Nanobody variants against a DUF3781 domain-containing protein

Target, a DUF3781 domain-containing protein from Flavobacteriales: MNIDKTKILNNICYTELVYNRINKKLKSNLTKSEIETMLFDIINETREKFFQKIGKNFYISNTENNIRITINSYTYRIITVDRITKIENKLIKDK

Starting nanobody, numbered sequentially along its chain: EVQLVESGGGVVQPGGSLRLSCAASGFTSNRVIMYWYRQAAGIERELIASINTYGITDYVDSVKGRFTISRDNSENTMYLQMNSLRAEDTGLYYCAAFEFIVYSDGSITVFEYWGQGTLVTVSS

Predicted starting complex, target first:
């Protein structure tokens, strides 16, 4: 399955209610603009192999930022985010 | 180029507090996630806390509620406030950073940097 990061980044959109949901999920107090910048940057920084389509949704998992983003695959609407923790140190390399 | 310098370690009684600092310089991007690791004698380094550019944090269970990671992006400095210290918190504490570079062709490189460590000893 070929999930296109650029198409997601160009088409993501937000409903008015999702911003409060995102702040509650992340235990943060970010403005709407800060949330939009954060999610764009995290999606852009996430390798496409960590994008999954399950049912009607894309799931973008970024363990470095401790976040999973859920996006409707038809409308590109941000549905929610979740905090995640993965086994750490997998990205730390010897010098 | 990139340097991470830890400070604030020392000797403290059980139940006491310390505040560690990590001064960072030389990043070419502001897409940097910062971490505290610790290493007790004879065991592998363990990640204990992380903070991303946006202030989103995570902690290992053994320090939740006792340690607080924070970050001042204007000073490129990360902090670890350690409260209710225990003997098992003794160890060498490292600052680490992952710097993300996204290239125009969409490829991503992650650069990894480490400090030299600051020693925390919790003993009576």

All structures and effects on binding here come from computer prediction, not from measurement.

Trial 1. The edit V110A, in the binder's CDR3, is predicted to weaken binding. V110 only grazes target R47, yet with alanine in its place the complex cannot be modelled reliably. So faint a contact does not explain the loss. The starting nanobody remains the working design.

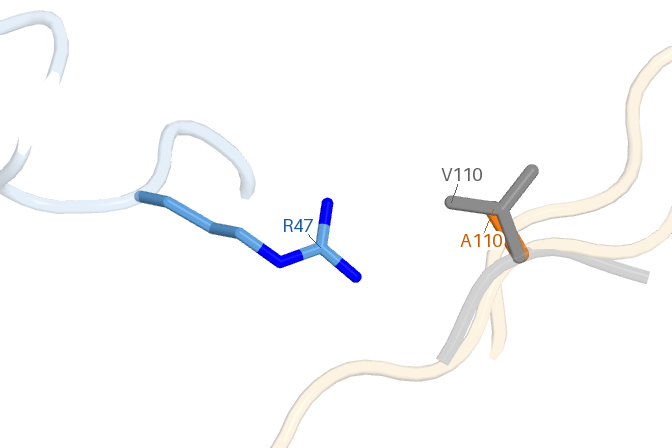
V110A and target R47, with the old side chain in gray, the new one in orange and the target's residues in blue. These views use one predicted model apiece and draw its polar contacts as dashes; the discussion ignores those that don't recur across predictions.

Trial 2. With F98L+V110A, both in CDR3, predicted binding is improved. F98 lies against target L91 and I92, and the smaller leucine keeps these hydrophobic partners while adding target E64. Binder Y35 and A96 now meet target L91, binder I108 trades target R47 for N44, and binder V102 leaves target E45. Since V110A alone is unfavorable, the gain points to F98L, perhaps because leucine lets the surfaces settle closer. Both edits enter the working design.

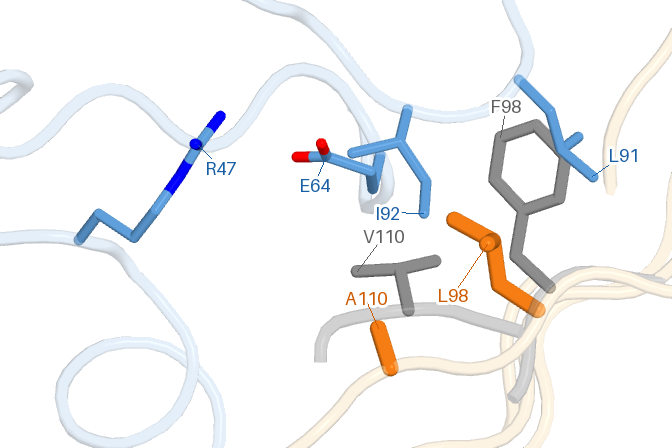
F98L+V110A with target R47, E64, L91 and I92.

Trial 3. Y35A+E112D is computed to be unfavorable. In CDR1, Y35 hydrogen-bonds to the backbone of target E64 and rests on target L91, whereas alanine makes no lasting contact. In CDR3, the shortened acid at 112 shifts from target L91 to I92. Binder A96 and W114 also lose target L91, so poorer burial of that leucine may be the cost. Neither edit is kept.

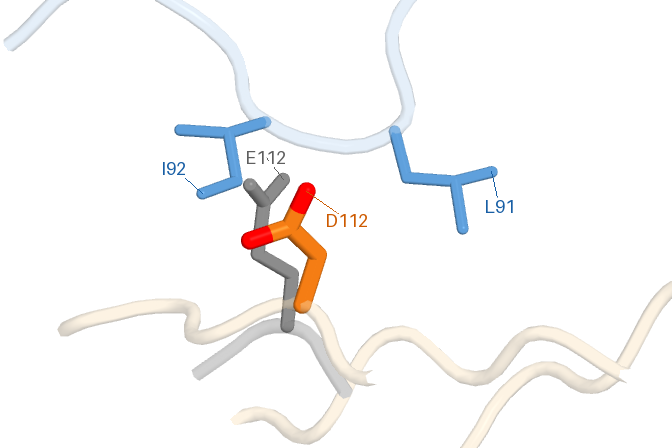
E112D with target L91 and I92.

Trial 4. Predicted binding is greatly reduced by R31Y+A97L. R31, in CDR1, forms salt bridges with target D41 and E45, which a neutral tyrosine cannot do. A97, at the base of CDR3, only brushes target L91 and may have little room to grow. The variant has no dependable placement on the target, either edit could be responsible, and both are dropped.

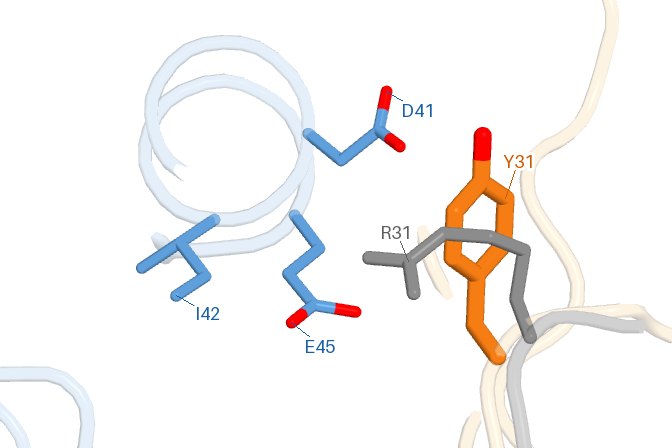
R31Y with target D41, I42 and E45.

Trial 5. N52R+A97F+I108Q is predicted to weaken binding sharply. In the working design, N52 in CDR2 hydrogen-bonds to target N65, and I108 in CDR3 leans on target N44 and E45. The edits add bulk at 52 and 97 and make 108 polar. No trustworthy complex emerges, so their effects cannot be separated, and the working design stands.

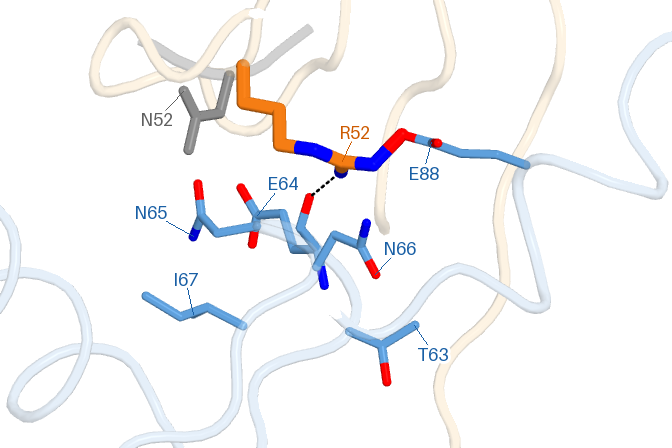
N52R with target E64, N65, N66 and nearby residues.

Trial 6. On its own, N52Y is computed to be strongly unfavorable. A large ring replaces the small amide that bonds to target N65, and the binder's position becomes uncertain. This time the loss belongs to a single site, which suggests that position 52 needs a compact side chain with suitable hydrogen-bonding geometry. N52 stays.

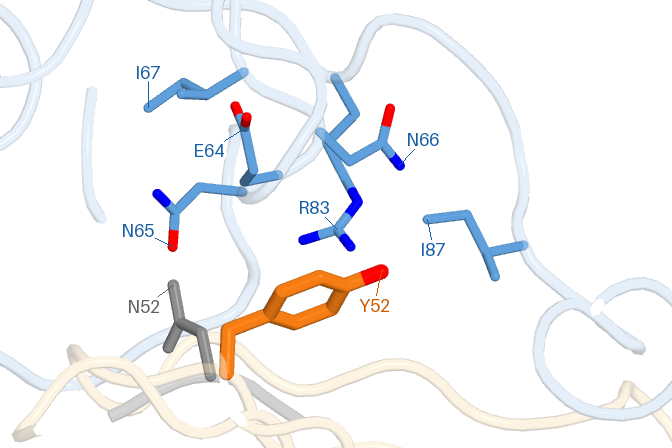
N52Y with target residues including N65, N66 and R83.

Trial 7. Y35K greatly reduces predicted binding. Tyrosine offers a hydroxyl to the backbone of target E64 and a flat face to target L91. Lysine can also donate hydrogen bonds, but it is flexible and charged, and the variant does not dock convincingly. A partly hydrophobic site probably suits the ring better, and Y35 is retained.

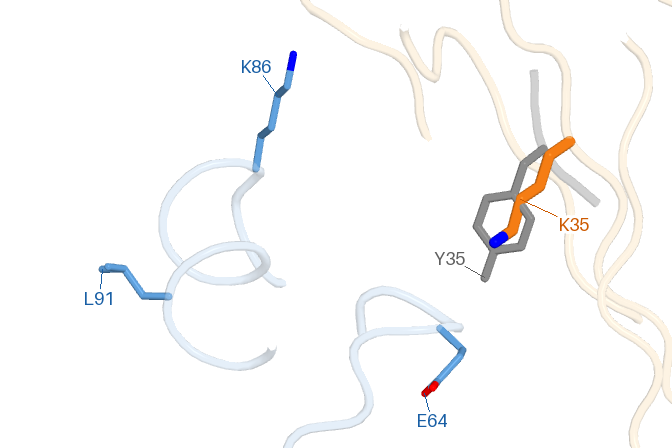
Y35K with target E64, K86 and L91.

Trial 8. R31N+F100I+E112Y is predicted to strengthen binding. N31 replaces the arginine's salt bridges with a hydrogen bond to target E45, so a positive charge at 31 appears dispensable. In CDR3, I100 sits against target E45 as phenylalanine did, and Y112 meets target K95 instead of L91. Binder V102 and I108 regain target E45 and R47, respectively, although binder Y35 loses its backbone hydrogen bond. No single edit can take the credit, and all three are carried forward.

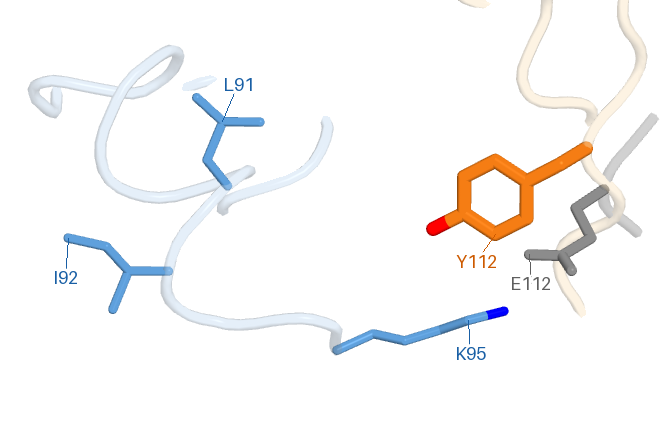
E112Y with target L91, I92 and K95.

Trial 9. With D58N+V102P, predicted binding is sharply reduced. D58, in CDR2, forms a salt bridge with target R83, and asparagine keeps its shape while removing the charge. V102 touches target E45, and proline there would restrict the CDR3 backbone. Either change could explain why no well-defined complex is found. Both are discarded.

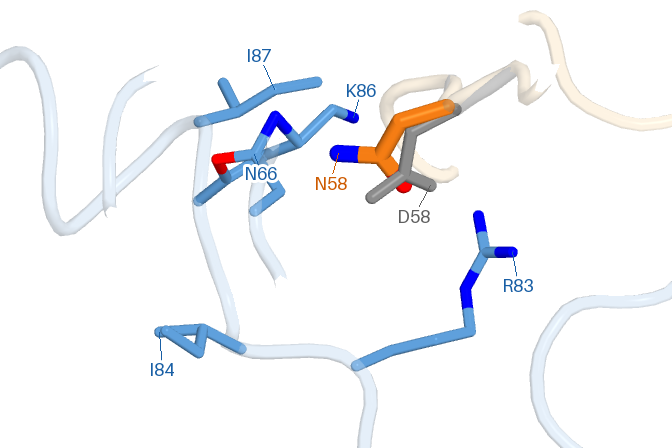
D58N laid onto the earlier design's pose, with target N66, R83, I87 and their neighbors.

Trial 10. Y112S is computed to be favorable. The tyrosine lies along target K95, whereas serine hydrogen-bonds to the backbone of target K93. Elsewhere, binder D58 gains contact with target I87. A short hydroxyl side chain seems to fit this target loop better, since it can approach the main chain closely. S112 joins the working design.

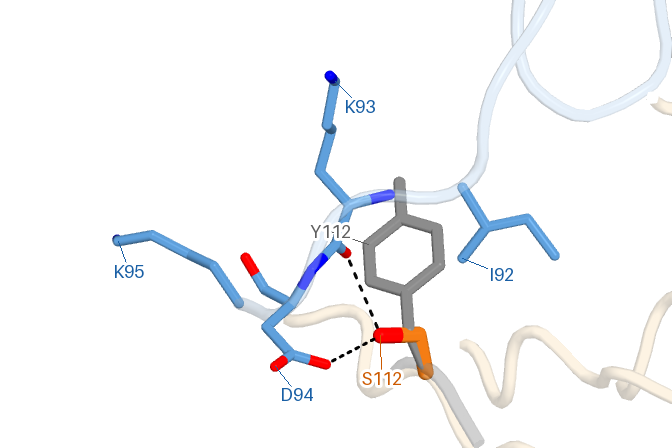
Y112S with target I92, K93, D94 and K95.

Trial 11. I33T+Y54D is predicted to weaken binding severely. I33 in CDR1 rests against target E64 and N65, while Y54 in CDR2 covers target M38 and hydrogen-bonds to target D41. Threonine offers less nonpolar surface, and aspartate would put a negative charge beside the target's D41. Both explanations are inferences, as the variant cannot be placed with confidence. The working design is unchanged.

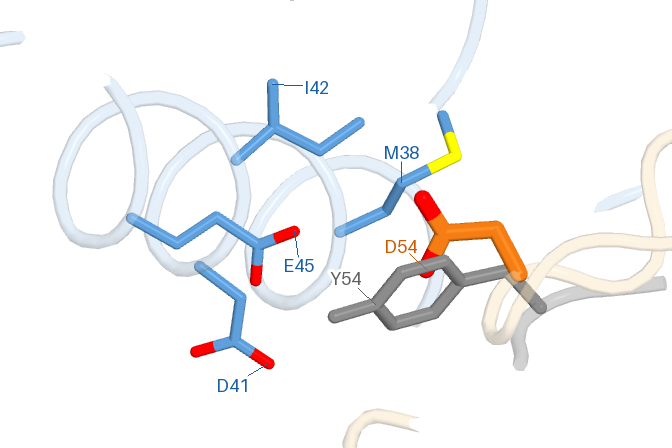
Y54D laid onto the earlier design's pose, with target M38, D41, I42 and E45.

Trial 12. Y35R+Y59R is computed to be highly unfavorable. At this stage Y35 only skims target E64 and K90, and Y59 in CDR2 hardly reaches target I87, so lost contacts do little to explain why the modelled complex becomes unreliable. As with Y35K, a positive charge may be poorly tolerated, though the edit at 59 could also matter. Both tyrosines stay.

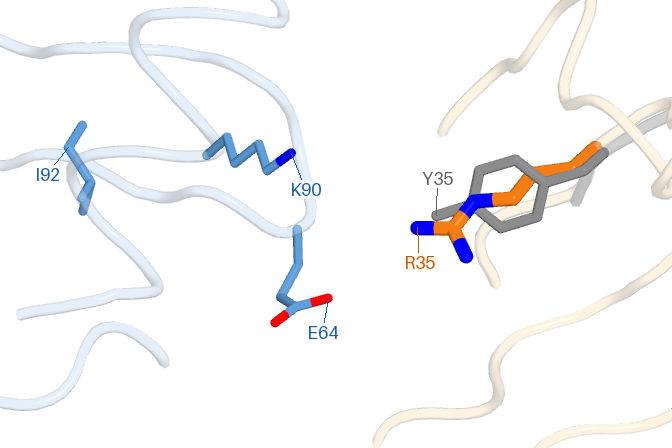
Y35R with target E64, K90 and I92.

Trial 13. Predicted binding is improved by S50Y+F111D. In CDR2, S50 scarcely reaches target I87, but tyrosine lies against target I87 and K90 and hydrogen-bonds to target N66 and R83. In CDR3, F111 has no regular partner, and D111 only grazes target K95. Binder W114 also gains contact with target I92 and a hydrogen bond to target D94. The contacts suggest that Y50 fills a gap, although neither edit is tested alone. Both pass into the working design.

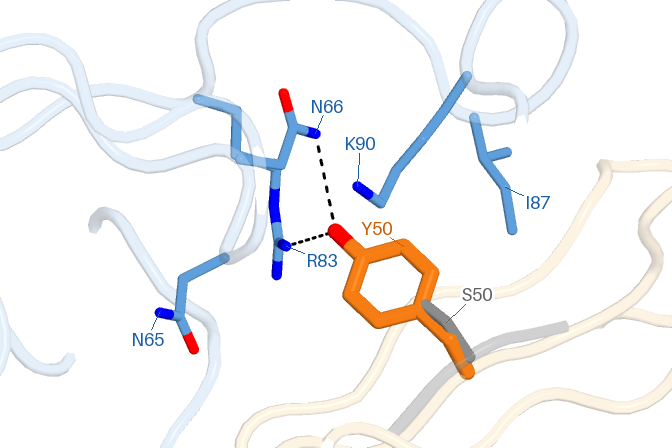
S50Y with target N65, N66, R83, I87 and K90.

Trial 14. I100H+S112W brings a large reduction in predicted binding. I100 spans target E45 and E64, while histidine keeps only E64. Tryptophan at 112 still touches target I92 but gives up serine's bond to the backbone of target K93. Binder Y37 and Y50 also lose hydrogen bonds to target I92 and N66, respectively, so the added bulk may disturb the wider fit. Neither edit is adopted.

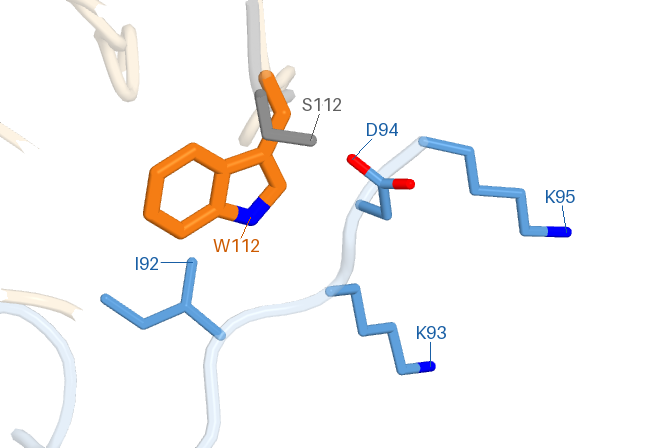
S112W with target I92, K93, D94 and K95.

Trial 15. D58S+I100F is predicted to weaken binding greatly. Serine cannot reproduce the salt bridge from D58 to target R83, and phenylalanine enlarges the side chain facing target E45 and E64. No credible arrangement of the complex results. Earlier working designs accommodate F100, which casts suspicion on D58S without isolating it. The pair is set aside.

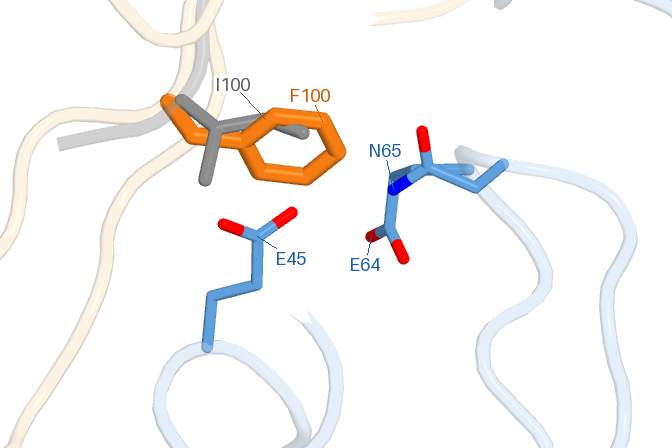
I100F laid onto the earlier design's pose, with target E45, E64 and N65.

Trial 16. With I108L, predicted binding is reduced. Isoleucine lies along target E45, T46 and R47, and its backbone hydrogen-bonds to that arginine. Leucine still touches target E45 and R47 but loses T46 and the hydrogen bond. The two side chains are isomers, so the position of the branch probably governs the fit. I108 is retained.

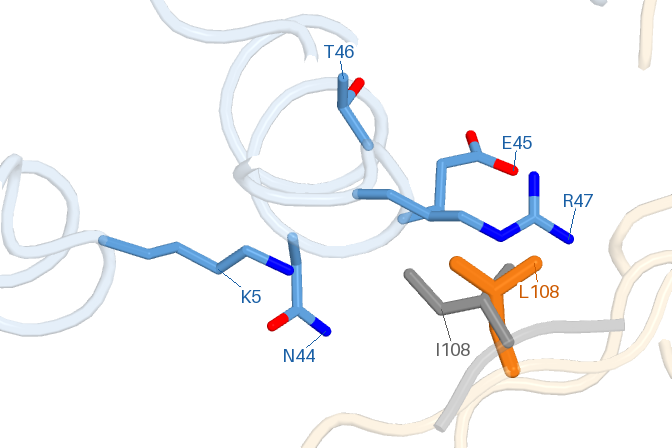
I108L with target K5, N44, E45, T46 and R47.

Trial 17. D58A+L98I is computed to be very unfavorable. The binder moves to a different orientation. Position 58 loses target R83 and I87 and only brushes target F40, while position 98 leaves target E64 and I92 for E34 and M38. Removing the salt bridge may release an anchor, but the altered branching at 98 could contribute. The working design stays as it is.

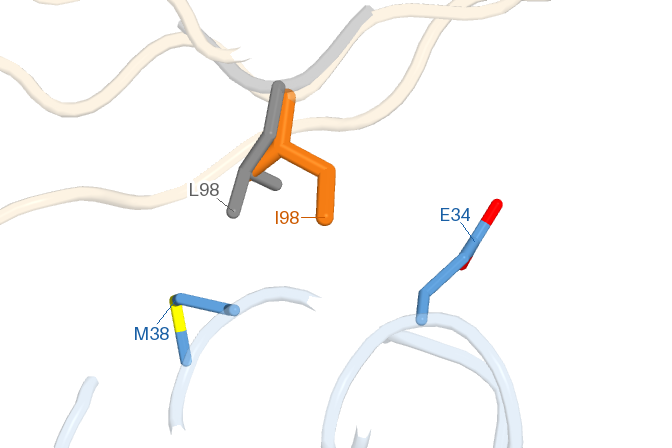
L98I with target E34 and M38, the old binder laid onto the new pose.

Trial 18. L98F is predicted to weaken binding. Leucine touches both target E64 and I92, whereas phenylalanine keeps only E64, and binder W114 loses its hydrogen bond to target D94. In agreement with trial 2, the ring seems to fit less well beside the target's C-terminal loop. L98 is kept.

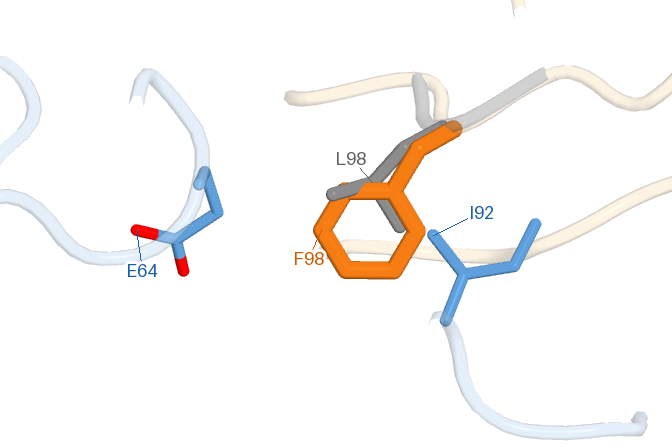
L98F with target E64 and I92.

Trial 19. Predicted binding is greatly reduced with N52S+I100R. Arginine makes a salt bridge with target E45 and still touches target E64, but serine loses the hydrogen bond from position 52 to target N65. Binder I33 also parts from target E64 and N65, and binder Y54 loses its bond to target D41. The new charge pair apparently cannot offset these losses, whichever edit causes them, and neither is carried forward.

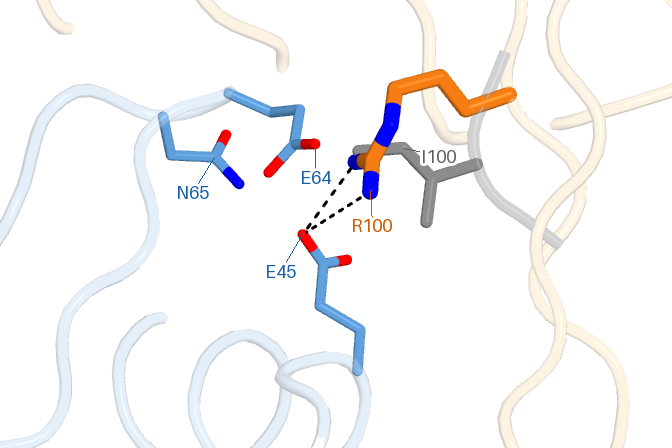
I100R with target E45, E64 and N65.

The best design overall is the working design from trial 13, which differs from the start by R31N+S50Y+F98L+F100I+V110A+F111D+E112S. Its predicted binding is greatly improved, and its interface is modelled with confidence.

Final nanobody: EVQLVESGGGVVQPGGSLRLSCAASGFTSNNVIMYWYRQAAGIERELIAYINTYGITDYVDSVKGRFTISRDNSENTMYLQMNSLRAEDTGLYYCAALEIIVYSDGSITADSYWGQGTLVTVSS

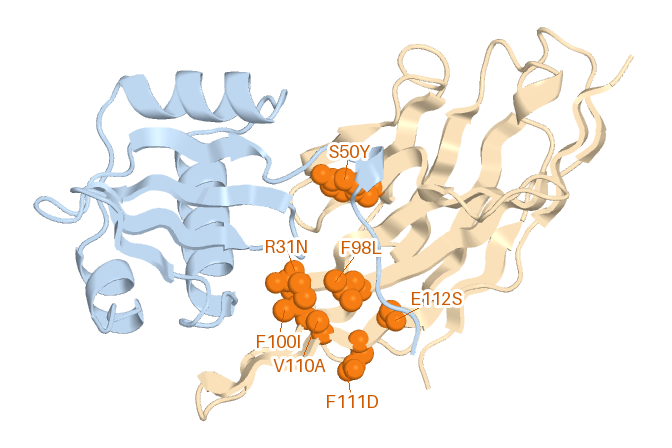
The final complex, with the target in pale blue, the binder in pale orange and the side chains that differ from the start as orange spheres.

Against this target, the predictions favor a CDR2 that combines polar links with broad packing. Binder Y50 bonds to target N66 and R83, the small amide of N52 to target N65, and Y54 to target D41, while binder I56 covers target L26, L30 and M38. An acid at 58 pairs with target R83. Every variant lacking it fares far worse, though each also carries another edit.

Around target E45 and E64, the favored binder side chains are neutral despite the target's charge: a hydrogen-bonding N31 and the branched aliphatic I33, I100, V102 and I108. Along the target's C-terminal loop, the predictions favor binder Y35, Y37, L98 and W114 gathered around target I92, with a small S112 reaching the loop's backbone.

The clearest things to avoid in the binder, each predicted to weaken binding as a single change, are an aromatic ring at 52 or 98, lysine at 35, leucine at 108, and alanine at 110 while 98 is still phenylalanine. Combined edits also argue, less directly, against bulk at 97, an acid at 54, proline at 102 and tryptophan at 112.